User: The target is a bacterial DUF4440 domain-containing protein: MNESSSAFQQIVDAYRAAVLAKDIEAFVALYHDDVHVFDMWGAISLRGSAAWRAMAADWFGSLGSETVVVDAVQVESTQAADLAFGHALLTFTARASDGTVLRSLVNRVTMGLRREDGIWRVVHQHTSAPIEPGSLKAILQPAG

The starting binder is a nanobody: EVQLVESGGGLVQAGGSLRLSCVASGIPSFEFSMAWYRQPPGNERDWVATILMFFTSKADSVKGRFTVSRDNAKNTLYLQMNSLEPEDTATYYCWDDDNKIWGQGTLVTVSS

Predicted complex (target, then binder):
Amino acid sequence: MNESSSAFQQIVDAYRAAVLAKDIEAFVALYHDDVHVFDMWGAISLRGSAAWRAMAADWFGSLGSETVVVDAVQVESTQAADLAFGHALLTFTARASDGTVLRSLVNRVTMGLRREDGIWRVVHQHTSAPIEPGSLKAILQPAG
Amino acid sequence: EVQLVESGGGLVQAGGSLRLSCVASGIPSFEFSMAWYRQPPGNERDWVATILMFFTSKADSVKGRFTVSRDNAKNTLYLQMNSLEPEDTATYYCWDDDNKIWGQGTLVTVSS
Repeated sequence: MNESSSAFQQIVDAYRAAVLAKDIEAFVALYHDDVHVFDMWGAISLRGSAAWRAMAADWFGSLGSETVVVDAVQVESTQAADLAFGHALLTFTARASDGTVLRSLVNRVTMGLRREDGIWRVVHQHTSAPIEPGSLKAILQPAG
Repeated sequence: EVQLVESGGGLVQAGGSLRLSCVASGIPSFEFSMAWYRQPPGNERDWVATILMFFTSKADSVKGRFTVSRDNAKNTLYLQMNSLEPEDTATYYCWDDDNKIWGQGTLVTVSS
């Protein structure tokens, strides 16, 4: 039963599932065709589902036999009838085929969501990590 | 000590494919930024592709044709090169940014 599940939580759950499966089509289906992404990596922004699909294809293709588990904490959202936004801390954990934990990273995600024809999709995604002031390096593993 | 050994280069016809390997030794493979560079004959080394913890990027000239990946169980970085063009002819080098170490290179020659 989906008694406590917000639109944002449903998107986060589907995101986790698509990433774990390395399923590009399931992953991109979460996003509006005109999505605008401020991703913490690379370019200042990505516009449109074609660019975002290319990112997903590169990412999932780079994993080889590895899988990535995404866990969300501090999940909060605000939801109206056809608009929602939410944010969370996401931990990405890469695992070898034998289950060995290889690496992990934490980022902060914010998503703007729109419901059209009964379907919630991401129209804006923003991810970031804080920057250590002294070194100017991203803090990818905060507080242990 | 970190050592990087590339392999998989060779002669290939335009339109063909090769997969390069870079075996790393002397470290756990992981808090690192790893990359492929190439040096065309008579030219400087050019960046090809980078793989980070959860992100990859590649030069515009190879988008859609090259894919970088890794196999952590084998401490190996890969470069899959498809739809090769004569302009891809170069010595390809693996780079470990954390340790500032280059591999010895592997030559790729693409004939028309």

Where do they meet?

Expert: The site includes target Trp41 in a loop, a helix around Trp59 and Ser62, and strands bearing Val68, Phe92 to Ala94 and Leu102 to Leu105. All structures and outcomes here are computed predictions, not measurements. Numbering runs sequentially along each chain, and residues are the binder's unless marked as the target's. Each mutant is compared with the reference, the best design so far.

User: What do p.Phe54Leu, p.Phe55Met and p.Thr56Ile do in CDR2?

Expert: Phe54 lies against the target strands, Phe55 meets target Trp41 and Gly42, and Thr56 grazes the helix. The mutant ranks far worse, with no reliable placement. Losing two aromatic rings may be responsible.

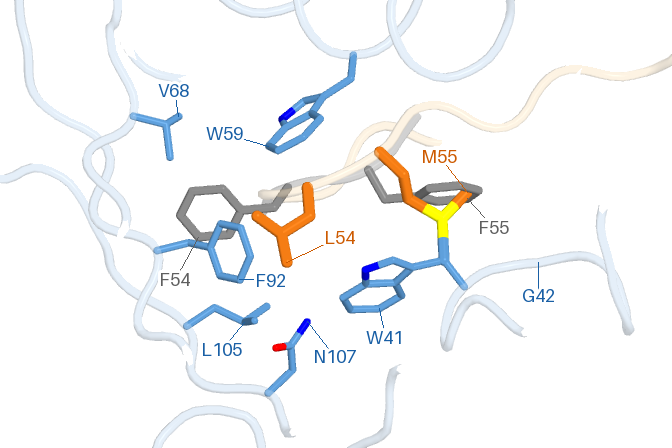
p.Phe54Leu and p.Phe55Met, old side chains gray and new orange, with target residues including Trp41 and Phe92 in blue. These views use one predicted model apiece and draw its polar contacts as dashes; only those that persist from model to model count as bonds in the text.

User: And p.Ile51Ser?

Expert: Ile51, in CDR2, just brushes target Ser62. The predicted loss is large. No dependable pose emerges, which so slight a contact doesn't explain.

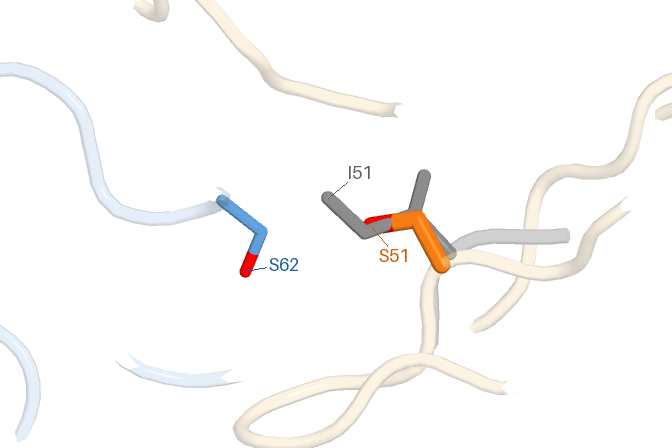
p.Ile51Ser beside target Ser62.

User: What about p.Phe54Leu alone?

Expert: Phe54 nestles among target Val68, Phe92, Ala94 and Arg103 to Leu105. Leucine comes out far behind in the prediction, without a convincing pose. Though hydrophobic, it probably cannot fill this pocket as a broad, flat ring does.

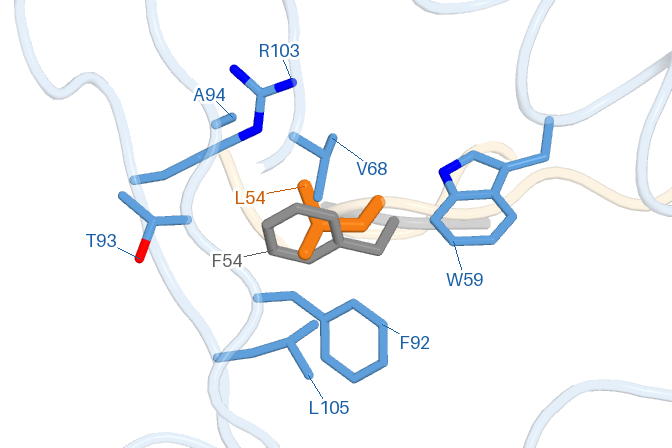
p.Phe54Leu with target Val68, Phe92 and Leu105.

User: How about p.Leu52Tyr, p.Phe54Gly and p.Phe55Leu?

Expert: Leu52 and Phe55 rest on target Trp41, while Phe54 occupies the pocket. The combination is predicted to be very harmful, leaving the binder's placement uncertain. Glycine would empty the pocket, a plausible cause, though the other mutations may contribute.

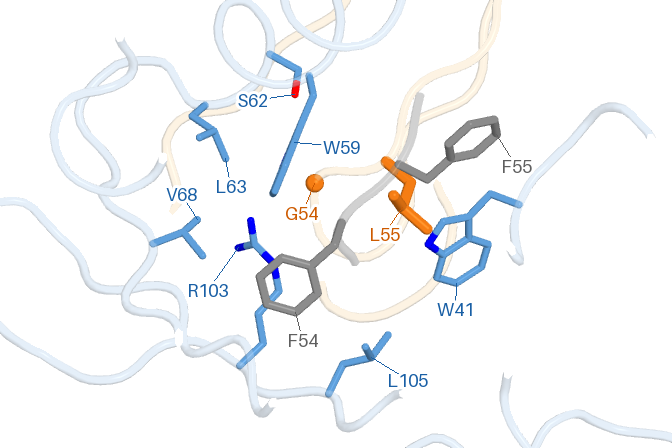
p.Phe54Gly and p.Phe55Leu laid onto the reference pose, with target Trp41, Trp59 and Leu105.

User: And p.Glu31Gly, p.Met34Asn and p.Thr56Val?

Expert: Glu31 and Met34, in CDR1, have no steady target contact, and Thr56 skims target Asp58, Trp59 and Ser62. This mutant ranks better and becomes the reference. Val56 sits against target Asp58, and Phe54 gains contact with target Trp59. Swapping threonine's hydroxyl for a methyl may improve packing along the helix, but that mutation isn't isolated.

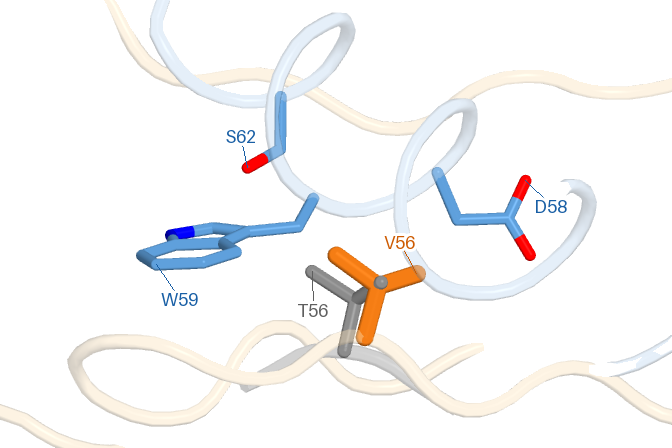
p.Thr56Val with target Asp58, Trp59 and Ser62.

User: What does p.Leu52Gly do?

Expert: Leu52 leans on target Trp41. Removing its side chain brings a predicted gain and is carried forward. Gly52 makes no steady contact, and Phe55 loses target Gly42, so contacts don't explain the gain. Perhaps glycine lets CDR2 bend more comfortably.

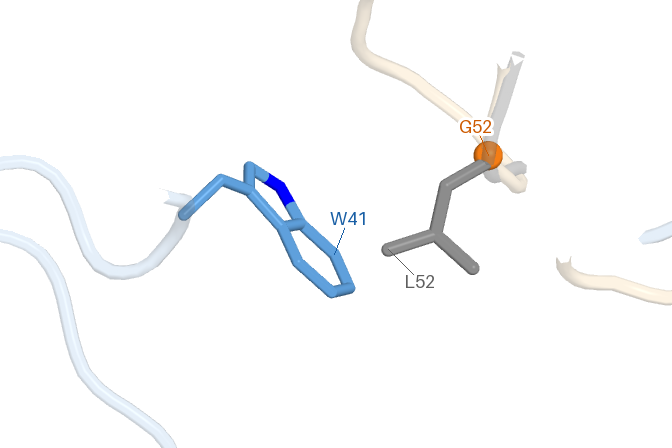
p.Leu52Gly beside target Trp41.

User: And p.Phe32Gly with p.Ser33Gly?

Expert: Neither CDR1 residue consistently touches the target. The pair comes out ahead in the prediction and joins the reference. The glycines make no steady contact either, so the effect may be indirect, through loop shape.

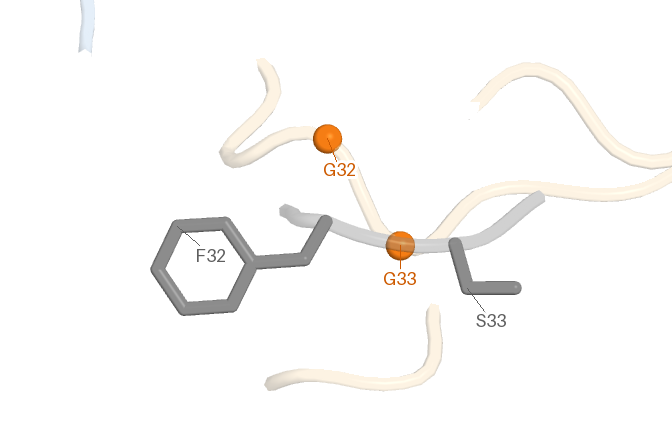
p.Phe32Gly and p.Ser33Gly, with no target residue near enough to draw.

User: What about p.Phe54Tyr with p.Phe55Ile?

Expert: Phe54 now also touches target Thr93 and has a backbone hydrogen bond with target Trp59, while Phe55 rests on target Trp41. The mutant ranks far worse and has no trustworthy pose. A hydroxyl in a largely nonpolar pocket, or the loss of the neighboring ring, could be the cause.

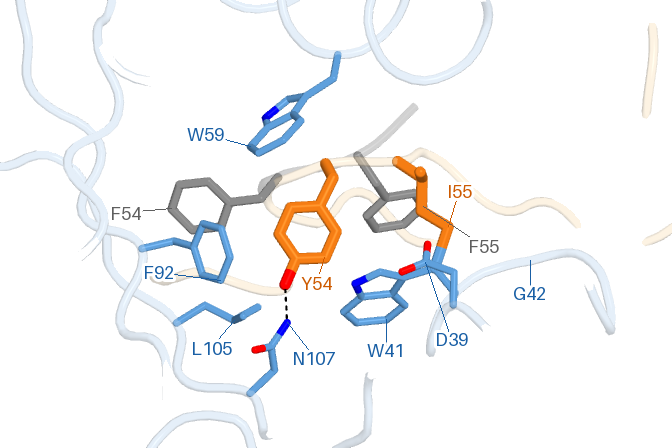
p.Phe54Tyr and p.Phe55Ile with target Trp41, Trp59 and Phe92.

User: How do p.Ser29Ile and p.Phe30Gly fare?

Expert: In CDR1, Ser29 grazes target Leu102 and Phe30 has no steady partner. The pair is predicted to be harmless but no help, so the reference stays. Ile29 makes no lasting contact, while Gly30 gains a backbone hydrogen bond with target Arg103. Met53 loses contact with target Ser104, and Phe54 its bond with target Trp59, so the effects may cancel.

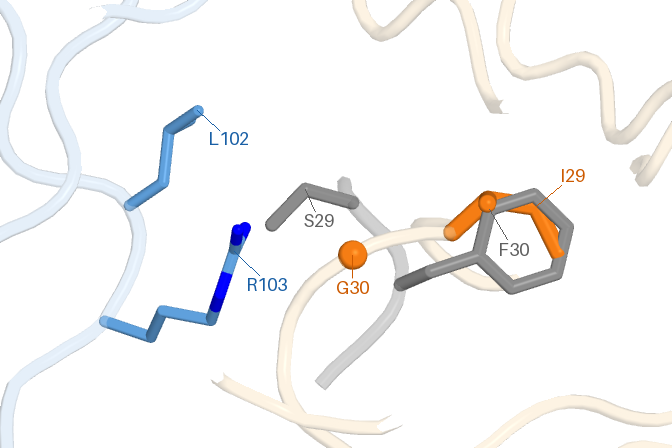
p.Phe30Gly and p.Ser29Ile with target Leu102 and Arg103.

User: And p.Phe54Tyr, p.Phe55Trp and p.Lys58Leu?

Expert: The phenylalanines engage the pocket and target Trp41, and Lys58 forms a salt bridge with target Asp58. A large predicted loss follows, with no reliable placement. Bigger side chains may crowd the site, and leucine cannot pair with a charge, but these effects aren't separated.

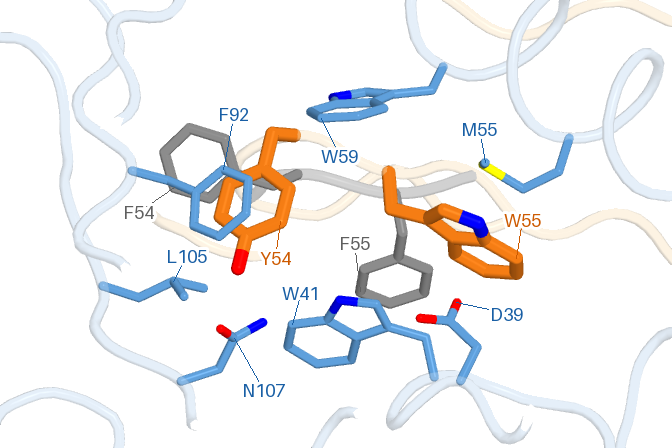
p.Phe54Tyr and p.Phe55Trp laid onto the reference pose, with target Trp41, Trp59 and Phe92.

User: What of p.Gly31Leu, p.Met53Leu and p.Phe55Tyr?

Expert: Gly31 brushes target Arg103, and Phe55 meets target Trp41. Met53 lies along target Arg103 to Leu105, with a backbone hydrogen bond to that arginine. The mutant comes out behind in the prediction. Leu31 only skims target Leu102 and Arg103, and Tyr55 still meets the tryptophan. Leu53 keeps the bond but packs only against target Leu105, suggesting that unbranched methionine follows the strand better.

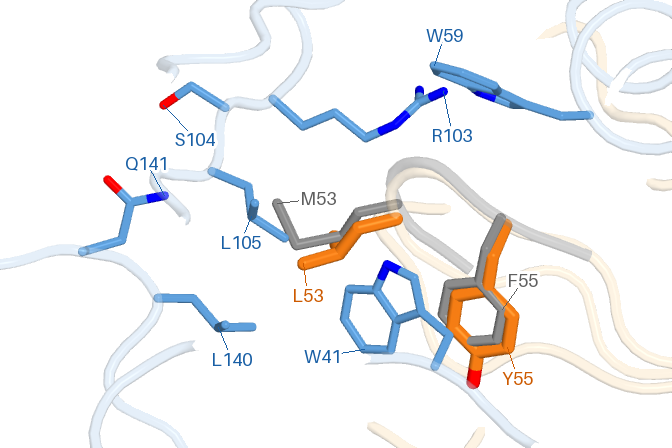
p.Met53Leu and p.Phe55Tyr with target Trp41, Arg103 and Leu105.

User: And p.Gly31Arg, p.Met53Ile and p.Val56Thr?

Expert: Gly31 sits near target Arg103, Met53 follows that strand, and Val56 touches target Asp58. Together the mutations are predicted to be very harmful, and the pose is uncertain. Repulsion between arginines, branching at position 53 and restored polarity at 56 could each contribute.

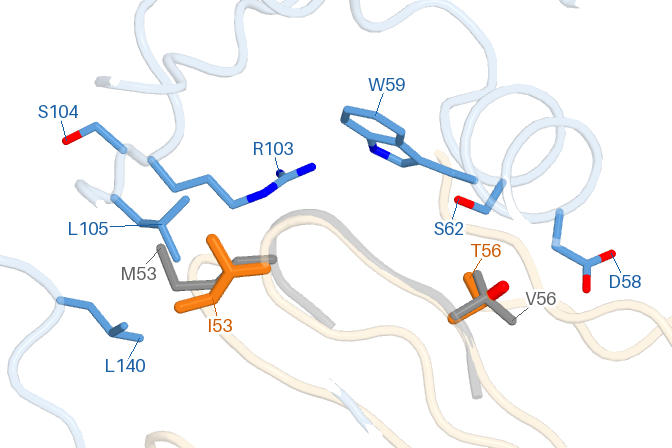
p.Met53Ile and p.Val56Thr with target Asp58, Arg103 and Leu105.

User: What about p.Ser29Ile, p.Phe30Ser and p.Ile51Ser?

Expert: Ser29 grazes target Leu102, Phe30 lacks a steady partner, and Ile51 now rests against target Ser62. This mutant ranks better and becomes the reference. Ser30 contacts target Leu102 and makes a backbone hydrogen bond with target Arg103, while Ile29 and Ser51 have no steady contacts. In the framework, Arg70 gains a salt bridge with target Glu66, and Asn72 shifts from target Leu102 to that glutamate. Met53 loses target Ser104. The new contacts may outweigh those lost. Since p.Ile51Ser alone ranks far worse in the starting design, its effect appears to depend on its surroundings.

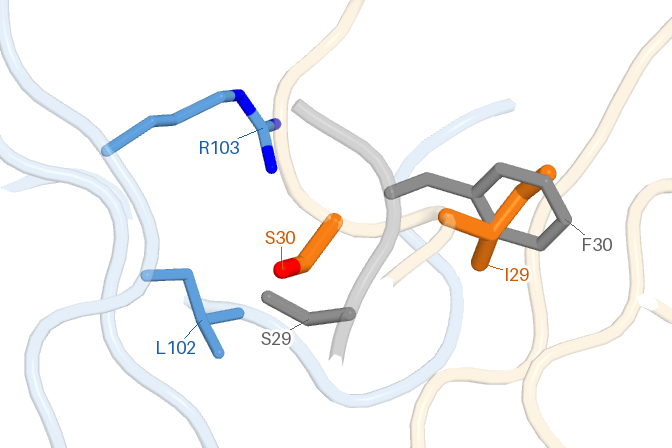
p.Phe30Ser and p.Ser29Ile with target Leu102 and Arg103.

User: And p.Ser30Phe, p.Met53Ser and p.Phe55Thr?

Expert: Ser30 engages target Leu102 and Arg103, Met53 target Arg103 and Leu105, and Phe55 target Trp41. The prediction puts this mutant far behind. Phe30 and Thr55 keep the same partners, but Ser53 retains only the backbone hydrogen bond. The smaller side chains at 53 and 55 probably bury too little nonpolar surface.

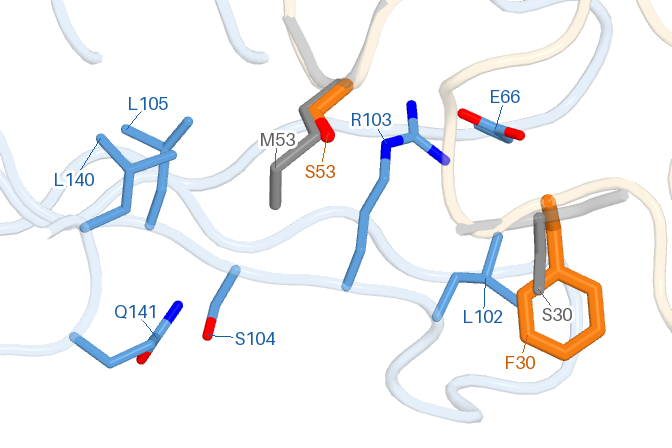
p.Met53Ser and p.Ser30Phe with target Leu102, Arg103 and Leu105.

User: What does p.Phe54Tyr do alone?

Expert: Phe54 fills the pocket between target Trp59 and the strands. Tyrosine brings a large predicted loss. It stays in the pocket and hydrogen bonds to the backbone of target Phe92, Ala94 and Arg103, but loses the bond with target Trp59 and packing against target Thr93, Arg103 and Ser104. The new bonds apparently don't repay the cost of burying a hydroxyl and disturbing the fit.

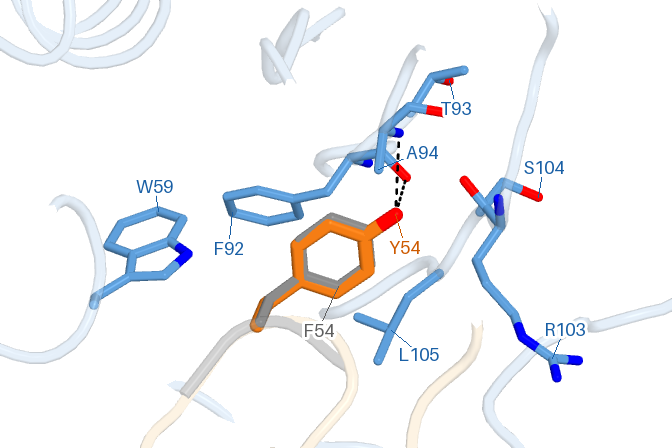
p.Phe54Tyr with target Trp59, Phe92, Ala94 and Arg103.

User: Which design is best overall?

Expert: The reference carrying p.Ser29Ile, p.Phe30Ser, p.Glu31Gly, p.Phe32Gly, p.Ser33Gly, p.Met34Asn, p.Ile51Ser, p.Leu52Gly and p.Thr56Val ranks far better than the start, with a confidently predicted interface: EVQLVESGGGLVQAGGSLRLSCVASGIPISGGGNAWYRQPPGNERDWVATSGMFFVSKADSVKGRFTVSRDNAKNTLYLQMNSLEPEDTATYYCWDDDNKIWGQGTLVTVSS

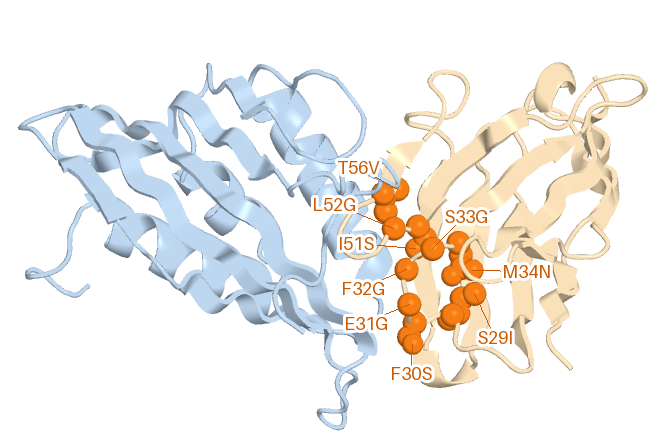
The final complex, target pale blue and binder pale orange, with side chains that differ from the start as orange spheres.

User: What does this target want from a binder?

Expert: The predictions favor a hydrophobic CDR2 center: phenylalanine at 54 in the pocket, methionine at 53 along the strand, phenylalanine at 55 on target Trp41 and valine at 56 against the helix. Evidence is firmest at 54, since the others change only in combinations.

Around that center, the favored design pairs Lys58 with target Asp58 and Arg70 with target Glu66, and has backbone hydrogen bonds with target Ser62 and Arg103. Small residues seem to suit positions 30 to 33 and 52.

The predictions argue against leucine or tyrosine at 54 and, less directly, against shrinking or branching the side chains at 53 and 55.